# A nanobody against a Suillineae C3H1-type domain-containing protein

A helical glutamate, wrapped by the nanobody's CDR2, is the most distinctive residue at this site on a C3H1-type domain-containing protein from Suillineae. Around it lie isoleucines and loops rich in arginine and proline. Every structure and every effect on binding described here comes from computation, not experiment.

Target: MPSSSRVCYSYSQTATCRFGSQCRFEHDEGSEVTNGPSKTQTQTPLDDFFATYPTFDYDSSASASSEFYRMCGQFCWDKEDKEREKAHHDFKDALVRQFNEIYGTDVNDLTSWHNLCEIVRISPIPDTLKSCREAVKATHVNIVDLVDTKVTREPVTRFVSEAKLSEYTKATGKFFPTDNAYAGGLLRYLLRRIMNPGQGRVSRSGQKTQKTQKTQTRGRRRRH

Starting nanobody: QVQLVESGGGMVQPGGSLRLSCAASGFSFSSYIMSWVRRAPGKGPEWVSDILPLGSFKWYADSVKGRFTISRDNAKNTLYLQMNSLKPEDTALYYCARSPTGDPGDYDHWGQGTQVTVSS

This is the structural model for those sequences.
């Protein structure tokens, strides 16, 4: 005979309990105290964005960009559609807000910097704000991948250059807004030029412009 | 001088458990990504597991996922590998390794290793 008439508070709020089936309190799926959409505990900006499209079966464990493009396909939106353009703008806003919710906006908080350094796999983690900021600014990662890490649990890929990050971003469609007004936090240290990446190294200058130079040296193997 | 010293290896029967330790000295242990790598007889090094400096994320090779647990105690400068449900194919020399750049597979210091032998 259960002598307790109390419902498990944790289960009634989150549908989870660390004691599982061994909990002394009842796990009731239909709690009367719940009003509105409080069944999901982690309401993220991306959850809110996709909830504005209730006929789309959003998978919150998948990559955010992948789900956005899947939604566009389901709604038969082409790239010129005004509804797609608005949805894309709102999606980008949700991405920025989600990044800021995960990683913080206070550029003077060393703990936030250490957490970001750890996630982008900077090793060793620097011990000052200045050195953290420099290390992050020198690290090329896709920001959508950083947002996705909380659900995919996959290590974030680091790219050797802005150009390589650009290639990856274009190939995967994982674009992040660069003109967003939210660039006042830690996010701004990760922003890169995707459409016109920096011209850092001479190897991209086209100095090896002609493959015909190899045929002209066939008789001169002492080239170097 | 960076020093990594592994211990806790030994001989166990299949299904047994072992806990490896790696004592680190000569560097700021809590600032580095740390790894376990193993070398089976006649094979090259195989990555086993990584742990981030603050312990927030851990990763495992598919062959050990669900059976092995990496952990660290930054106050004691010690890295651990708890190995459960051991199989004969886990027989190897186990090294703890330090990653200088955070790139996968890029290690600048290794210990001498500790031997794990799983046989009936």
């Amino acid at each position: 005979m259960p002598s307790s008439s109390r419902v498990c508070y944790s289960y009634s709020q989150t549908a989870t309990c660390r004691f599982g089936s061994q909990c002394r309190f009842e796990h009731d799926e239909g709690s009367e105290v719940t009003n509105g959409p409080s069944k999901t505990q982690t309401q993220t900006p991306l959850d809110d964005f996709f909830a504005t499209y209730p006929t789309f079966d959003y998978d919150s464990s998948a990559s955010a960009s992948s789900e956005f493009y899947r939604m566009c396909g389901q709604f038969c939106w082409d790239k010129e559609d005004k509804e797609r353009e608005k949805a894309h703008h709102d999606f980008k806003d949700a991405l920025v807000r989600q990044f800021n919710e995960i990683y913080g906006t206070d550029v003077n908080d060393l703990t936030s910097w250490h957490n970001l350094c750890e996630i982008v796999r900077i090793s060793p983690i620097p011990d000052t704000l200045k050195s953290c900021r420099e290390a992050v600014k020198a690290t090329h990662v896709n920001i959508v991948d950083l947002v996705d890490t909380k659900v995919t649990r996959e290590p974030v890929t680091r790219f050797v250059s802005e150009a390589k990050l650009s290639e990856y971003t274009k190939a995967t469609g994982k674009f992040f807004p660069t003109d967003n007004a939210y660039a006042g936090g830690l996010l701004r240290y990760l922003l890169r030029r995707i459409m016109n990446p920096g011209q850092g190294r001479v190897s991209r200058s086209g100095q090896k412009t002609q493959k015909t130079q190899k045929t002209q040296t066939r008789g001169r193997r002492r080239r170097h | 001088q960076v020093q990594l010293v592994e211990s806790g290896g030994g001989m166990v029967q299949p299904g047994g458990s072992l806990r490896l330790s790696c004592a680190a000295s000569g560097f700021s242990f809590s600032s580095y990504i740390m790894s376990w790598v193993r070398r089976a007889p006649g094979k090259g090094p195989e990555w086993v597991s990584d742990i981030l400096p603050l312990g927030s994320f851990k990763w495992y090779a598919d062959s050990v996922k669900g059976r092995f647990t990496i952990s660290r105690d930054n106050a004691k400068n010690t890295l651990y590998l708890q190995m459960n449900s051991l199989k004969p194919e886990d027989t190897a020399l186990y090294y703890c390794a330090r990653s200088p750049t955070g790139d996968p597979g890029d290690y600048d210091h290794w210990g001498q290793g500790t031997q794990v032998t799983v046989s009936s």

Numbering runs sequentially along each chain rather than by an antibody scheme, and the glutamate is target E118. Each step edits the current lead, which is initially the starting nanobody.

## CDR1 and CDR2 around target P124 and E118

Step 1 is S31W in CDR1, where the serine rests on target P124 and shares a backbone hydrogen bond with target I125. The variant comes out far behind in the prediction. It has no reliable pose, though one possibility is that tryptophan is too bulky for backbones this close together.

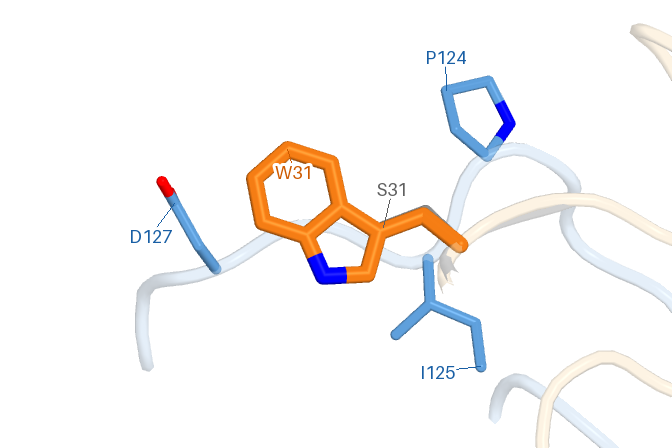
S31W laid onto the earlier pose, with the old side chain gray, the new one orange, and target P124, I125 and D127 blue. Here and below, any dashes link polar atoms that lie close in one sampled model; some don't hold up in repeat predictions, and the text doesn't count them.

Step 2, Y32D, replaces the neighboring tyrosine, which also lies against target P124. This design is predicted to bind far worse, and its placement is uncertain. Aromatic rings stack well on proline, and a small charged aspartate probably cannot supply that surface.

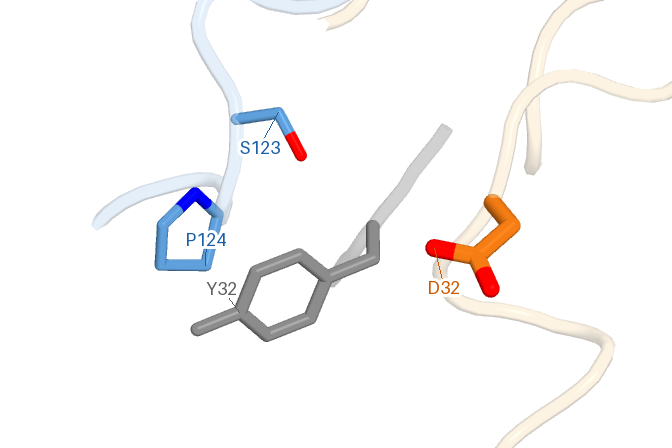
Y32D beside target S123 and P124.

Step 3 moves to CDR2 with S56D, at a serine that hydrogen bonds to target E118. The prediction puts it far behind. No dependable pose emerges, but an acid next to the glutamate would plausibly trade a hydrogen bond for repulsion.

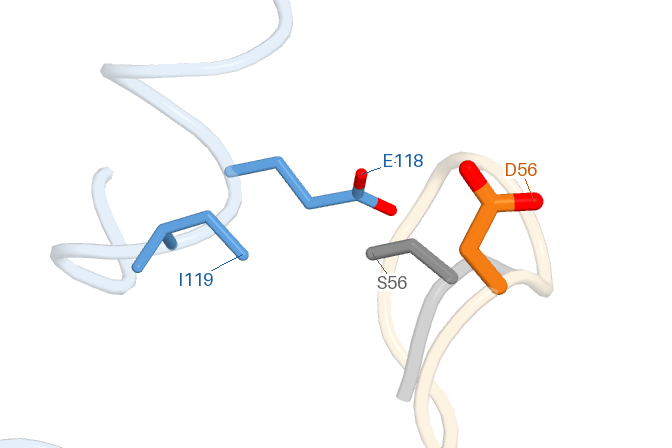
S56D laid onto the earlier pose, near target E118 and I119.

In step 4, P53N changes a CDR2 proline that touches target E118 and I125. Predicted binding is far worse, and the new contacts cannot be assigned. Proline may both hold the loop in shape and offer a nonpolar face that asparagine lacks.

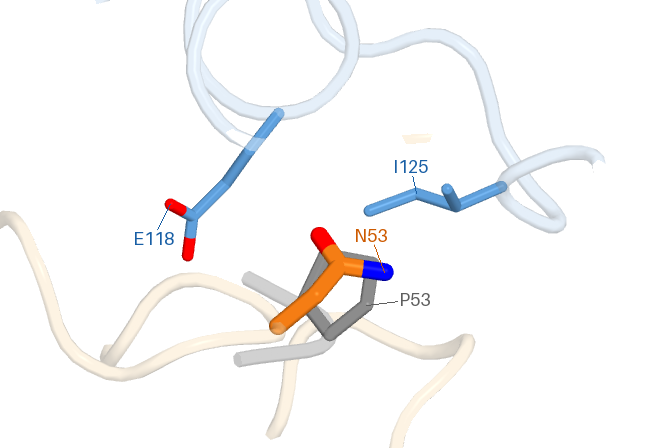
P53N with target E118 and I125.

Step 5 is L52F, at a CDR2 leucine lying against target E118. It falls far behind in the prediction, without a trustworthy pose. Both side chains are hydrophobic, so the ring's size or rigidity is the likelier problem.

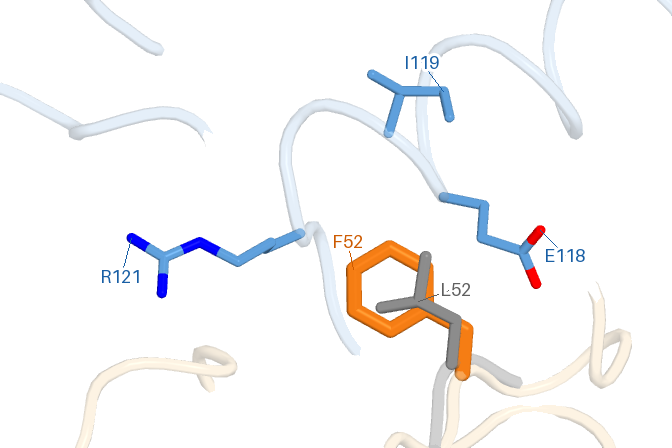
L52F among target E118, I119 and R121.

Step 6 returns to the tyrosine on target P124 with Y32H. The variant is predicted to bind worse, though by less than Y32D. Its pose is unresolved, but histidine's smaller ring may preserve part of the packing.

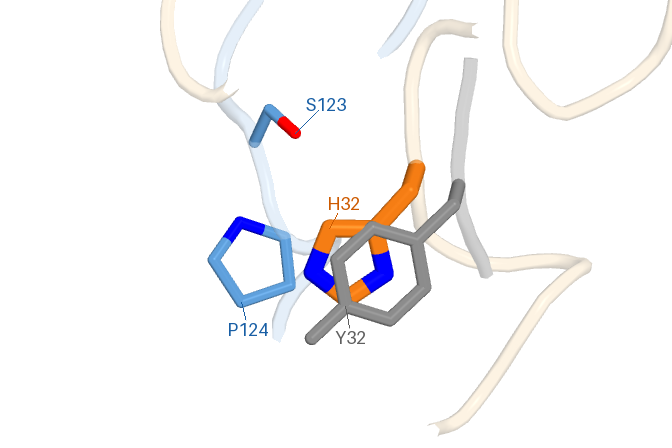
Y32H near target S123 and P124.

Step 7, Y32N, gives the same proline-facing position a neutral amide. It comes out far behind in the prediction, again with no settled pose. Since asparagine fares much like aspartate, losing the ring seems to matter more than adding a charge.

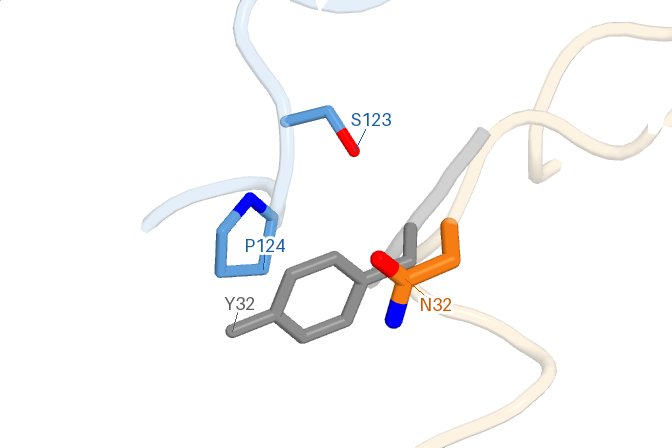
Y32N alongside target S123 and P124.

## Contacts from target T149 to R158

Step 8 is T101Y in CDR3, where the threonine makes a backbone hydrogen bond with target R158. The design is predicted to bind worse, so the starting nanobody remains the current lead. The variant's geometry is unclear, although a large ring could disturb the loop that presents this backbone.

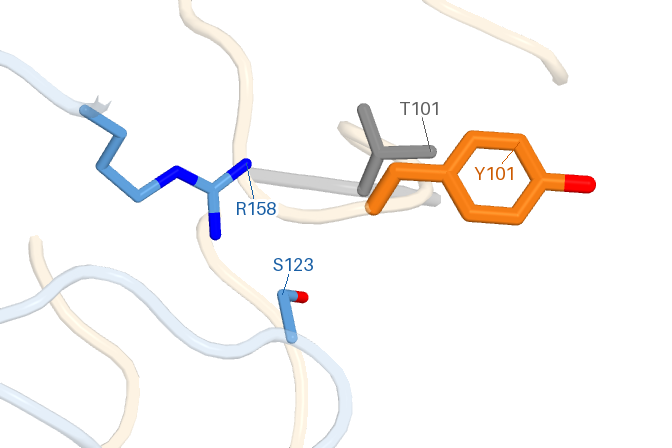
T101Y laid onto the earlier pose, with target S123 and R158.

Step 9, F57M, changes a CDR2 phenylalanine seated against target I119, T149 and R153. It comes out far ahead in the prediction and becomes the current lead. Methionine keeps those partners and reaches target K150, while binder L52 gains contact with target I119 and R121. A flexible, unbranched chain probably fits this patch better than a rigid ring, letting the rest of CDR2 settle in.

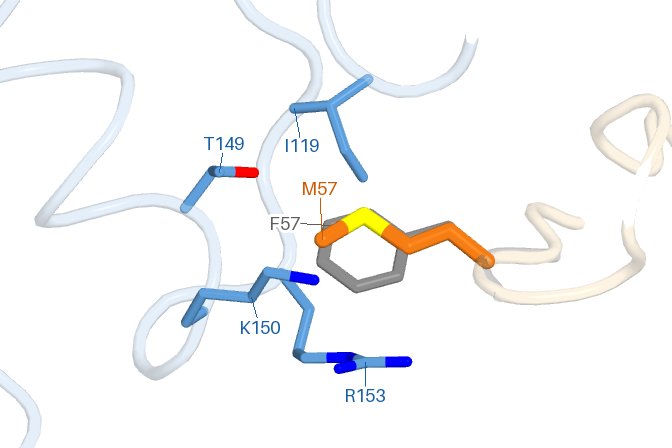
F57M with target I119, T149, K150 and R153, the old binder laid onto the new pose.

## The target loop around S123

Step 10 is S31Y, at the serine that touches target P124 and pairs its backbone with target I125. Predicted binding is worse than for the current lead. The backbone bond survives, but the pose moves, tyrosine meets target D127 instead of P124, and binder L52 loses target R121. Together with S31W, this suggests that large aromatics fit poorly here.

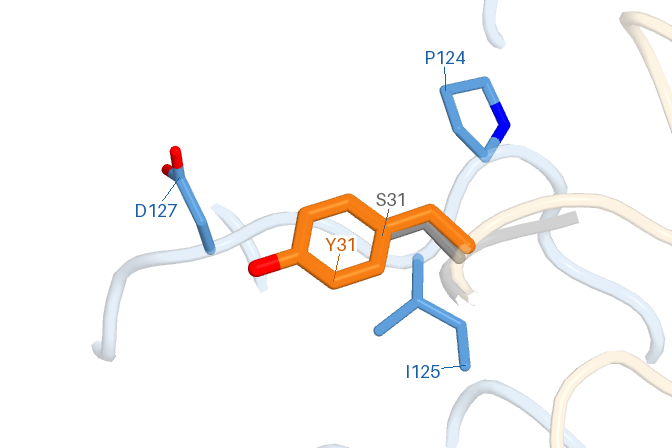
S31Y beside target P124, I125 and D127.

Step 11, S99N, edits a CDR3 serine with a backbone hydrogen bond to target S123. The variant is predicted to bind better, and S99N joins F57M in the current lead. Asparagine keeps the same bond, and binder W59 now leans on target R121. The new side chain adds no direct contact, so its effect may come through loop shape.

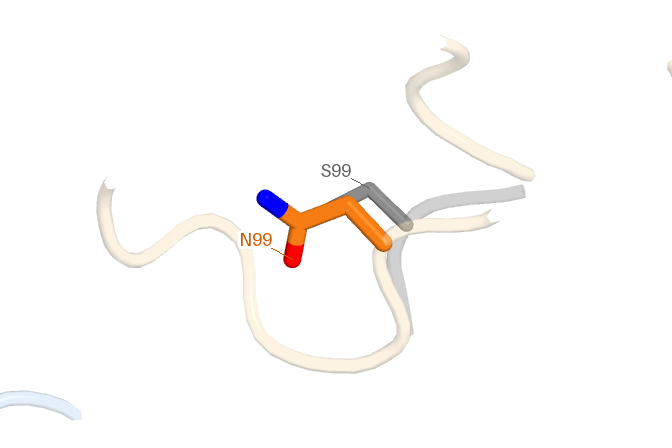
S99N, with no target residue near enough to be drawn.

## CDR2 and the margins of the interface

Step 12 is S56K. In the current lead, this serine hydrogen bonds to target E118 and has a backbone hydrogen bond with target R153. The edit lands far behind in the prediction. Lysine lies against E118 and makes a backbone bond to it, but forms no salt bridge and drops the R153 bond. Binder I33 also loses its bond to target S123, and binder L52 and W59 come away from target R121. With either charge disfavored, the position appears to need serine's small size and hydroxyl.

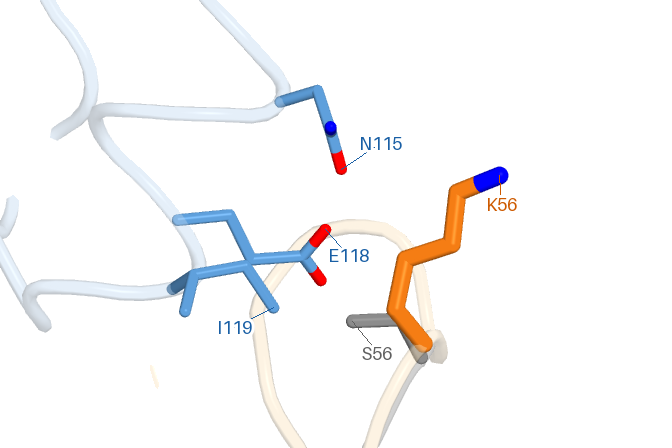
S56K with target N115, E118 and I119.

In step 13, Y107F removes the hydroxyl from a CDR3 tyrosine that has no persistent target contact. The prediction is about level, and the edit is not kept. Phenylalanine also stays disengaged, which likely explains the indifference.

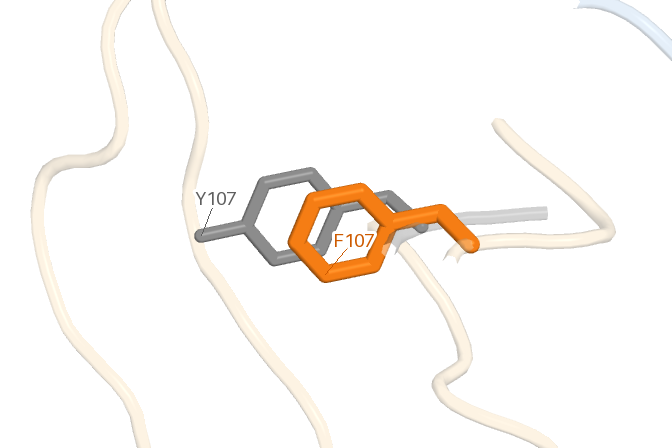
Y107F, with no target residue within drawing range.

Step 14, K58T, shortens a CDR2 lysine that likewise makes no lasting contact with the target. It comes out ahead in the prediction and is carried forward. Threonine only grazes target R153, but binder D50 gains a salt bridge to target R121. Meanwhile binder L52 and W59 release R121, and binder G55 loses its backbone bond to target E118. Removing a positive charge near the target's arginines may ease repulsion and free D50 to pair.

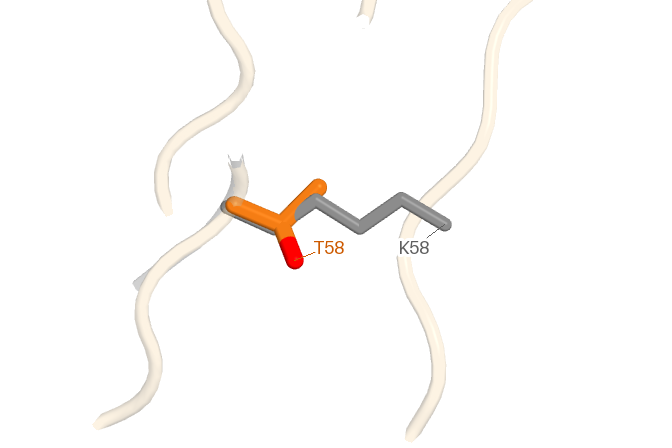
K58T, with no target residue close enough to appear.

Step 15, M57F, puts phenylalanine back where methionine touches target I119, T149 and R153. The variant is predicted to bind far worse. The ring meets the same residues in a displaced pose, with binder G55 regaining its bond to target E118 and binder W59 touching target E154. These contacts alone do not explain the loss, but it mirrors step 9 and points to side-chain shape.

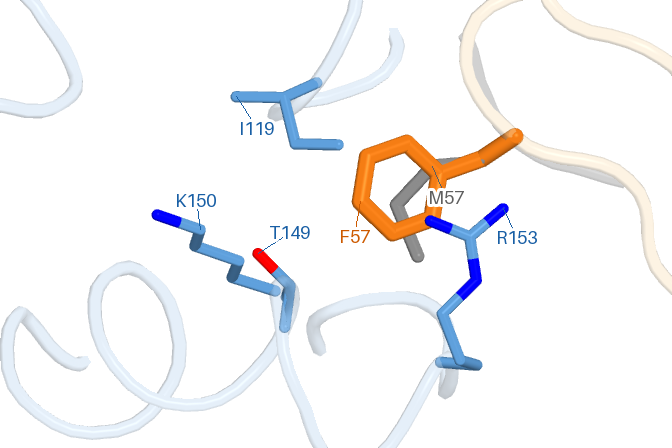
M57F with target I119, T149, K150 and R153, the old binder laid onto the new pose.

## The whole interface

The best design is F57M/K58T/S99N, which is predicted to bind far better than the start and has a confidently modelled interface.

Final nanobody: QVQLVESGGGMVQPGGSLRLSCAASGFSFSSYIMSWVRRAPGKGPEWVSDILPLGSMTWYADSVKGRFTISRDNAKNTLYLQMNSLKPEDTALYYCARNPTGDPGDYDHWGQGTQVTVSS

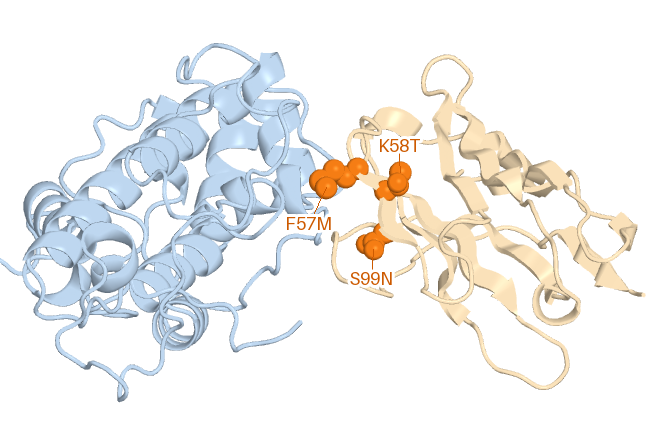
The final complex, with the target pale blue, the binder pale orange and the side chains that differ from the start as orange spheres.

The predictions favor a CDR2 fitted closely around target E118, with aliphatic L52, rigid P53, the backbone of L54 and a small hydroxyl at S56. The largest predicted gain comes from flexible, hydrophobic M57 against target I119, T149 and R153. At target P124, the preference is for small S31 beside aromatic Y32. Neutral T58 and the amide of N99 appear to help indirectly.

Other modelled contacts were never edited, so their importance is untested. Binder D50 and D103 pair with target R121 and R158, respectively, binder I33 meets target R121 and S123, and binder W59 rests on target P155.

On the binder, the predictions disfavor large rings at 31, 52, 57 and 101, smaller polar residues at 32, asparagine at 53 and lysine at 58. They also disfavor both aspartate and lysine at 56, where fit seems to count for more than a charge opposite to the target's glutamate.